# Fitting an antibody to a bacterial helix-turn-helix protein

How can an antibody grip a surface that mixes charged side chains, exposed backbone and hydrophobic groups? This site on a bacterial helix-turn-helix domain protein has all three, and the binder is an Fv with a heavy chain (HC) and a light chain (LC). All structures and binding effects here are computed, and none has been tested experimentally.

Target sequence: MAENWENRKTSPYMRPAEAAEYVRLSVSTLAQMRVEQRGPKYFKAGGRVLYRLSDLEEWVESRIYVGTGSSLPKGASN

Starting design: VH: QVQLKESGPGLVAPSQSLSITCTVSGLSMDEYLFNWVRQPPGKGLEWLGMILTDGHIDYNSTLKSRLSISKDNSKSQIFLKMNSLQTIDDARYYCVRFDIDGSPFDYWGQGTLVTVSA VL: QAVVTQESALTTSPGETVTLTCRSSTGAVTTGHHPNWVQEKPDHLFTGLIGATSNRVPGVPARFSGSLIGDKAALTITGAQTEDEAIYFCALWYYRDIVFGGGTKLTVL

Structure prediction before any mutation:
């Protein structure tokens, strides 16, 4: 199939599918993080959810040392 | 019908501040991003910055210390302020719509001419 | 800051195909630079033509197409018309900065 025009892997503004691929999570996991008010910062345009690349990078870096004990620590950098 | 209309002072004394208002009609301020762009006489285009739907701003990194962009969604207005003007800042200043799905510069106002004179 | 370079002027004739190019001082232009094209006609009439390398803005004639050719972004006008006489700017993204090229004056004789 032709590439999805909305999937902008190098754009500074990413839709949830691109953002999920960038942070190596499922789209549904990212959506659940938004519902739970945790995860990367995002904004809306015309009702659509968008992520800035720099905000995704900040979030990933804040999670580098996570991985012991229980599941993912919630609220640590939210 | 979509319209972007810039309104500015025309003439500014050196070292003073510039304020320009872009009045937007025919579209939702929540749906689009907006740019400021200028064109000095006889020269090319220079991007000044953009404002996101949530009010966050990206500035031209070389001009950032002199620029301030803001908006008022209730009035459908976008604002540009630039400090410490010199004659090098002579230009036509444009408010430009950014469509994330299309082009960052898809629809342009007619621009407003600003001249810095002693 | 990066420099974006375009031909200063090109001349073509009605019905001819002409290609304008857009080069980056930092290396090859990629889709990640989000190349886009703007047309300036007399009395400061600006319109967007192409976004995201190749996507035509709604209402732009099909004779305008965008692409990557070698290390550059390109705007191709297939079957140029006299009303296409204009100045054409490309712009490229560099992280959070957007940089315009110097513009190409296209003459159609």
């Amino acid at each position: 199939m032709a590439e999805n025009w909305e999937n902008r892997k190098t754009s500074p503004y990413m839709r949830p599918a691109e953002a999920a691929e960038y942070v190596r999570l499922s789209v549904s996991t990212l959506a659940q993080m938004r519902v739970e008010q945790r995860g990367p910062k995002y904004f809306k345009a015309g009702g659509r959810v968008l992520y800035r690349l720099s905000d995704l990078e900040e979030w990933v870096e804040s999670r580098i040392y996570v991985g012991t004990g229980s599941s993912l620590p919630k609220g640590a950098s939210n | 019908q979509v319209q972007l209309k810039e309104s500015g002072p025309g003439l500014v004394a050196p070292s003073q501040s510039l304020s320009i208002t872009c009045t937007v009609s025919g579209l939702s301020m929540d749906e689009y991003l907006f740019n400021w762009v200028r064109q000095p006489p006889g020269k090319g285009l220079e991007w000044l910055g953009m404002i996101l739907t949530d009010g966050h701003i990206d500035y031209n990194s070389t001009l950032k210390s002199r620029l301030s962009i803001s908006k008022d969604n209730s009035k459908s207005q976008i604002f540009l302020k630039m400090n410490s003007l010199q004659t090098i800042d002579d230009a036509r200043y444009y408010c430009v719509r950014f469509d994330i799905d299309g082009s960052p510069f898809d629809y342009w106002g007619q621009g407003t001419l600003v001249t810095v004179s002693a | 800051q990066a420099v974006v370079t375009q031909e200063s002027a090109l001349t073509t004739s009605p019905g001819e195909t002409v290609t304008l190019t857009c080069r980056s001082s930092t290396g090859a232009v990629t889709t990640g630079h989000h190349p886009n094209w703007v047309q300036e006609k007399p009395d400061h009439l600006f319109t967007g033509l192409i976004g995201a390398t190749s996507n035509r803005v709604p209402g732009v004639p099909a004779r305008f197409s965008g692409s990557l050719i070698g290390d550059k972004a390109a705007l191709t006008i297939t079957g140029a018309q006299t009303e296409d006489e204009a100045i054409y700017f490309c712009a490229l993204w560099y992280y959070r900065d957007i940089v315009f090229g110097g513009g190409t004056k296209l003459t159609v004789l």

Numbering runs sequentially along each chain. Binder residues carry HC or LC, and unprefixed residues belong to the target. Each candidate is built on and compared with the working design, the best so far.

## The heavy chain's first two loops

Introducing HC methionine 50 to tryptophan sharply lowers predicted affinity. The methionine packs against Tyr13, whereas the mutant has no reliable pose. A rigid double ring may be too bulky here.

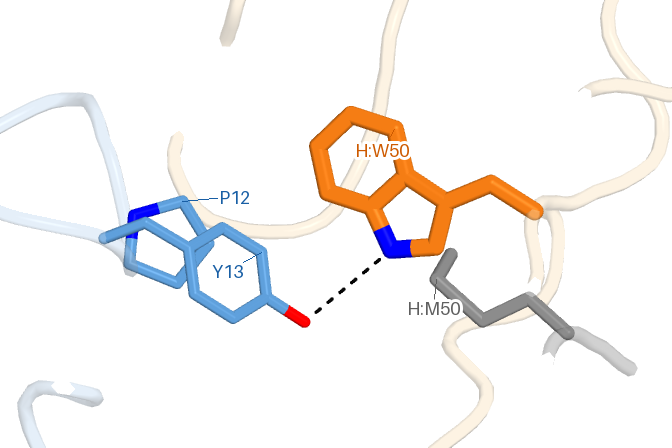
HC methionine 50 to tryptophan near Pro12 and Tyr13, with the old side chain gray, the new one orange and target residues blue. These views use one predicted model apiece and draw its polar contacts as dashes; some don't hold up in repeat predictions, and the text doesn't count them.

If HC glutamate 31 to valine and HC aspartate 58 to valine are introduced together, predicted binding suffers badly. HC Glu31 rests against Gly46 and HC Asp58 forms a salt bridge with Arg52, but the mutant cannot be placed with confidence. Losing that charge pair is a plausible cause, though neither mutation is isolated.

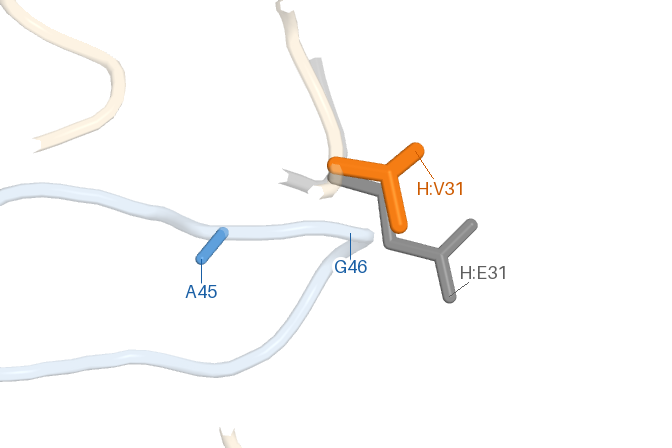
HC glutamate 31 to valine beside Ala45 and Gly46.

Evaluated next, HC threonine 53 to glutamine greatly hurts modeled binding and leaves the pose uncertain. The threonine hydrogen-bonds to the Lys44 backbone and packs against Ala45. Glutamine is also polar, but probably too long for this close approach to a strand.

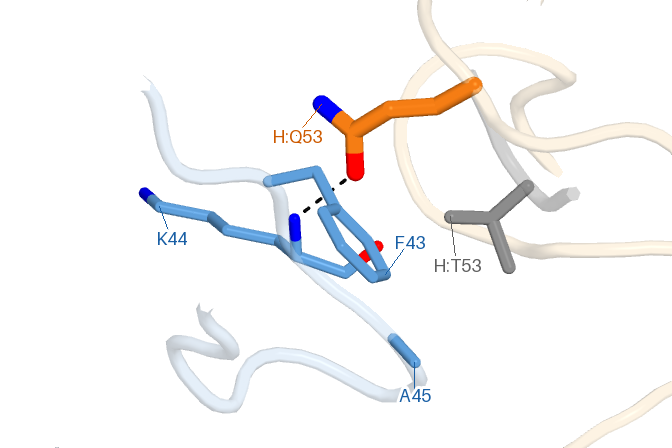
HC threonine 53 to glutamine beside Phe43, Lys44 and Ala45.

Introducing HC glutamate 31 to threonine leaves predicted affinity about the same. Packing against Gly46 gives way to a hydrogen bond between backbones, so the acidic side chain seems dispensable. The working design is still the starting one.

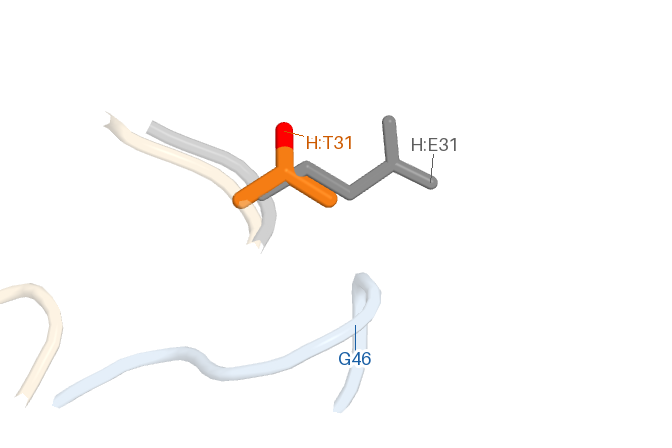
HC glutamate 31 to threonine near Gly46, with the old binder laid onto the new pose.

## The third loop of each chain

With LC tyrosine 95 to aspartate, the computed verdict is improvement, and the mutation is kept. The tyrosine packs against Ser54, while the aspartate makes no lasting contact. Elsewhere, LC His34 now touches Lys9. Removing the ring may let the light chain settle differently, but the contacts offer no clear explanation.

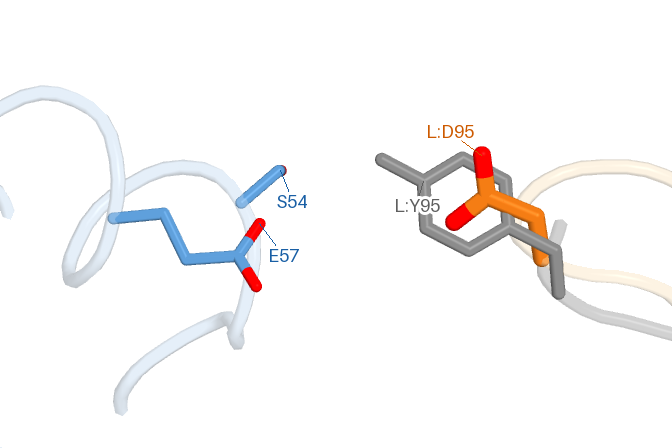
LC tyrosine 95 to aspartate near Ser54 and Glu57.

The next candidate, HC phenylalanine 98 to histidine, helps predicted binding and becomes the working design. Both rings pack against Tyr13, but histidine adds a hydrogen bond, which plausibly suits a partner that is both aromatic and polar. HC Ile100 also reaches Phe43, and LC Arg96 gains salt bridges with Asp55 and Glu58, although some packing is lost elsewhere.

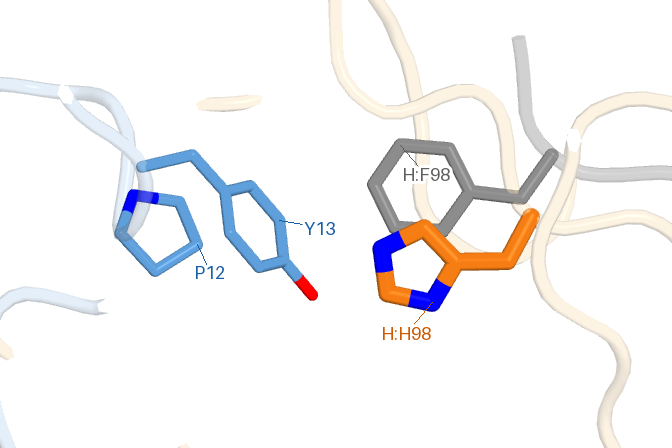
HC phenylalanine 98 to histidine beside Pro12 and Tyr13.

Introducing LC aspartate 95 to asparagine roughly preserves expected affinity. Either side chain only grazes Ser54, suggesting that the earlier gain does not depend on negative charge. The aspartate stays.

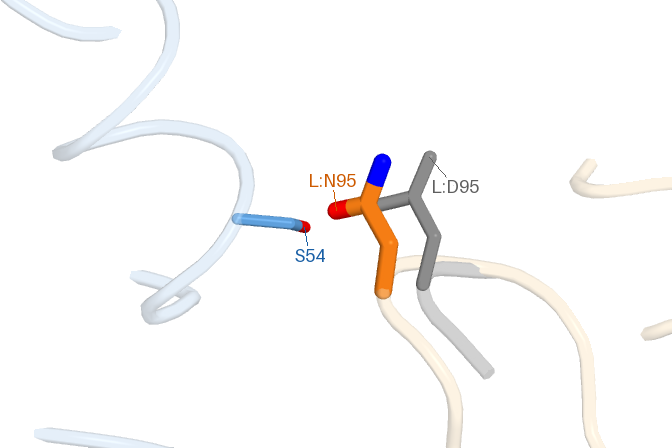
LC aspartate 95 to asparagine near Ser54.

## Around the loop from Lys9 to Tyr13

If HC leucine 52 to phenylalanine is paired with LC histidine 34 to tyrosine, the forecast is severe impairment. HC Phe52 keeps the leucine's contact with Phe43 but trades Arg52 for Tyr13. LC Tyr34 extends the histidine's packing on Ser11 and Pro12 to Lys9 and Thr10, and its hydrogen bond goes to the backbone of Ser11 instead of Thr10. The pose shifts and HC His98 loses Tyr13, which may outweigh the new contacts.

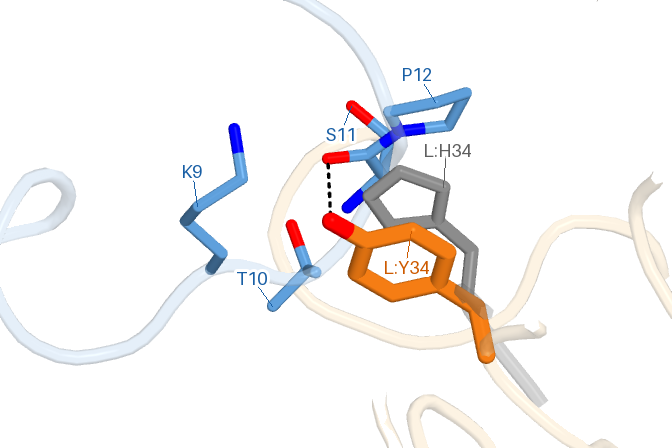
LC histidine 34 to tyrosine beside Lys9, Thr10, Ser11 and Pro12.

Combining HC isoleucine 100 to valine with LC histidine 34 to tyrosine helps modeled binding, and both are carried forward. The smaller valine retains packing on Tyr13, Phe43 and Leu50. The tyrosine again lies along Lys9 to Pro12 and bonds to the Ser11 backbone, while LC Thr31 gains a hydrogen bond to the Lys9 backbone. Fuller coverage of this loop may help, but the two mutations' shares cannot be separated.

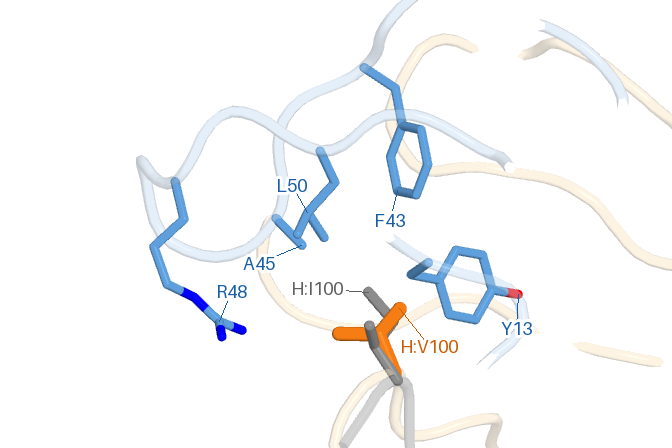
HC isoleucine 100 to valine near Tyr13, Phe43 and Leu50.

Introducing LC isoleucine 98 to valine greatly lowers predicted affinity. Neither residue has a stable target contact, so the effect is presumably indirect. Despite new packing elsewhere, HC Val100 loses Phe43, LC Thr31 loses Lys9 and LC Arg96 loses Asp55.

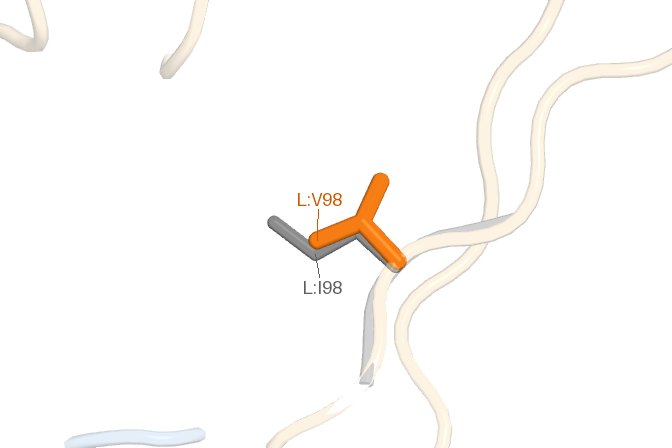
LC isoleucine 98 to valine, with the old binder laid onto the new pose and no target residue close enough to draw.

With LC tyrosine 34 to leucine, the computed verdict is a large impairment. Leucine still packs along Lys9 to Pro12, but the bond to the Ser11 backbone disappears, as does the one from LC Thr31 to Lys9. Hydrophobic contact alone appears insufficient for this loop.

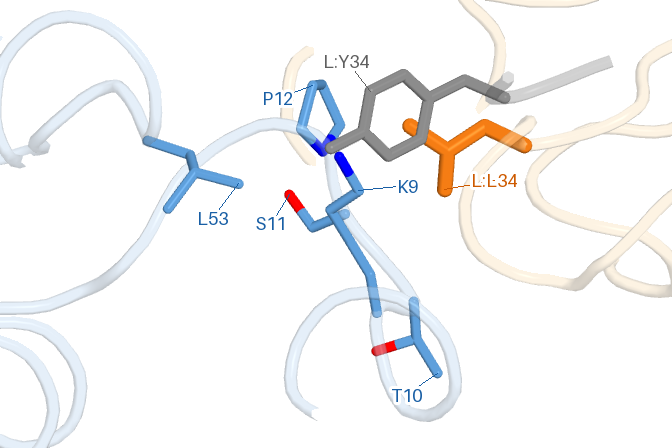
LC tyrosine 34 to leucine beside Lys9, Thr10, Ser11 and Pro12.

## The strands and the neighboring helix

Evaluated together, HC threonine 53 to valine and HC histidine 98 to valine badly hurt predicted binding, and no dependable pose emerges. Valine side chains cannot supply the original hydrogen bonds to the Lys44 backbone and Tyr13. Either loss could be responsible.

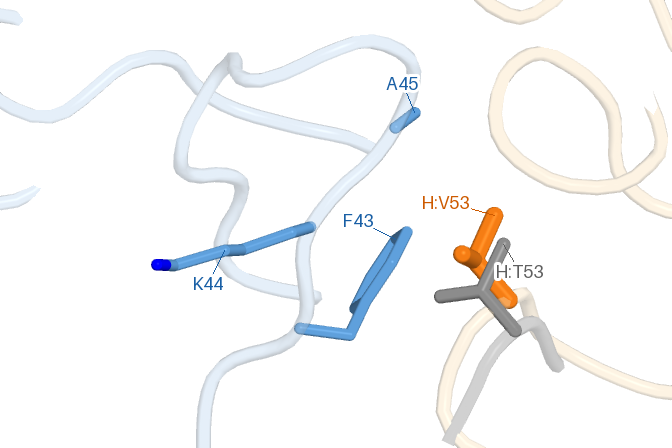
HC threonine 53 to valine beside Phe43, Lys44 and Ala45.

Introducing LC threonine 31 to isoleucine with LC arginine 96 to valine lowers expected affinity. The threonine's bond to Lys9 goes, along with the arginine's bond to Ser54 and its salt bridges to Asp55 and Glu58. Neither replacement holds a contact. Moving a positive charge away from Arg52 apparently does not repay these combined losses.

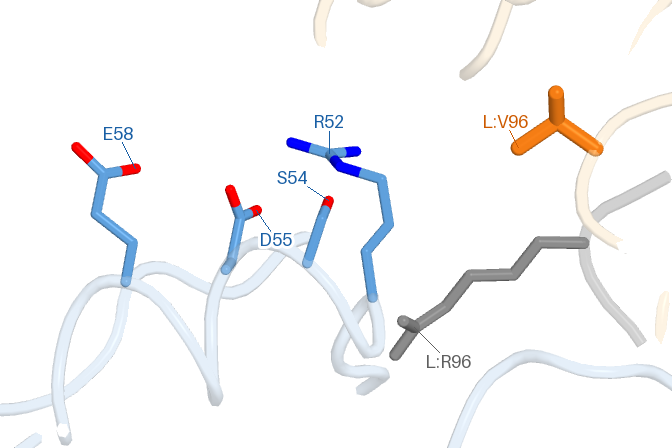
LC arginine 96 to valine near Arg52, Ser54, Asp55 and Glu58.

If HC glutamate 31 to methionine accompanies HC threonine 53 to aspartate, modeled binding falls steeply. The original residues meet Gly46, Lys44 and Ala45, while the mutant has no trustworthy placement. Aspartate may fit the strand poorly, since it normally cannot donate a side-chain hydrogen bond, but the methionine could also contribute.

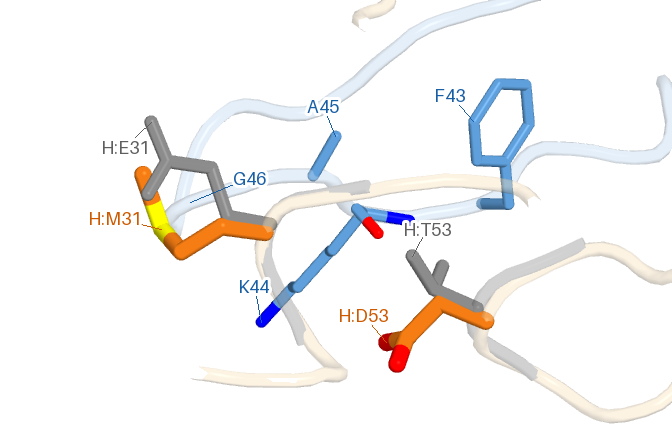
HC threonine 53 to aspartate and HC glutamate 31 to methionine near Phe43 to Gly46, with the variant laid onto the earlier design's pose.

Pairing HC leucine 52 to phenylalanine with LC isoleucine 98 to valine greatly hurts predicted binding. The phenylalanine adds Tyr13 to the leucine's contacts with Phe43 and Arg52, and LC Val98 stays off the target. HC His98 loses its hydrogen bond to Tyr13, and HC Val100 loses Tyr13 and Phe43. Crowding is possible, but LC Val98 is already very unfavorable alone.

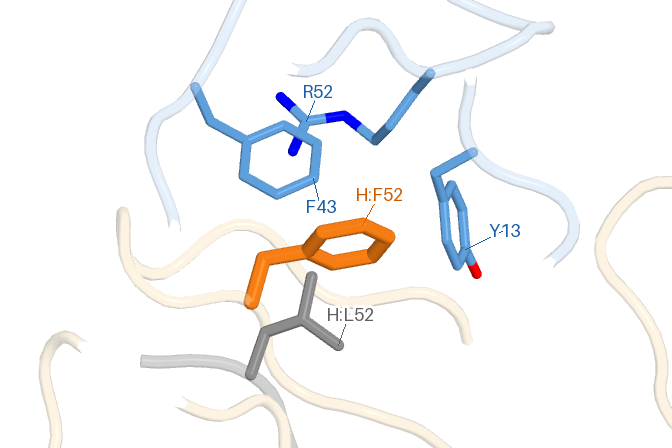
HC leucine 52 to phenylalanine near Tyr13, Phe43 and Arg52.

## What the site asks of a binder

The best design carries LC Asp95, HC His98, HC Val100 and LC Tyr34. It is predicted to bind far better than the start, with moderate confidence in the interface.

Final design: VH: QVQLKESGPGLVAPSQSLSITCTVSGLSMDEYLFNWVRQPPGKGLEWLGMILTDGHIDYNSTLKSRLSISKDNSKSQIFLKMNSLQTIDDARYYCVRHDVDGSPFDYWGQGTLVTVSA VL: QAVVTQESALTTSPGETVTLTCRSSTGAVTTGHYPNWVQEKPDHLFTGLIGATSNRVPGVPARFSGSLIGDKAALTITGAQTEDEAIYFCALWYDRDIVFGGGTKLTVL

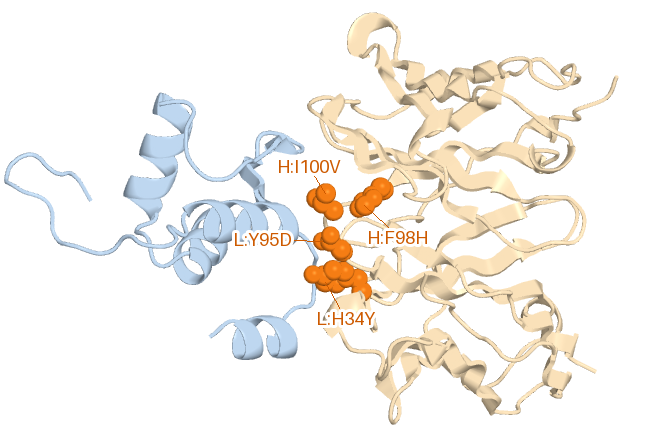
The final complex, with the target pale blue, the binder pale orange and side chains that differ from the start as orange spheres.

The predictions favor rings that both pack and hydrogen-bond: HC His98 against Tyr13, and LC Tyr34 along Lys9 to Pro12. Aliphatic HC Leu52 and HC Val100 cover Phe43, while short, polar HC Thr53 and LC Thr31 meet exposed backbone. Charges are matched, with HC Asp58 at Arg52, HC Asp101 at Arg48 and LC Arg96 at Asp55 and Glu58. LC position 95 does well with a small polar residue.

The models argue against extra bulk at HC positions 50 and 53, and possibly 52, and against swapping hydrogen-bonding side chains for purely hydrophobic ones. They also favor keeping LC Ile98, even though it has no steady contact with the target.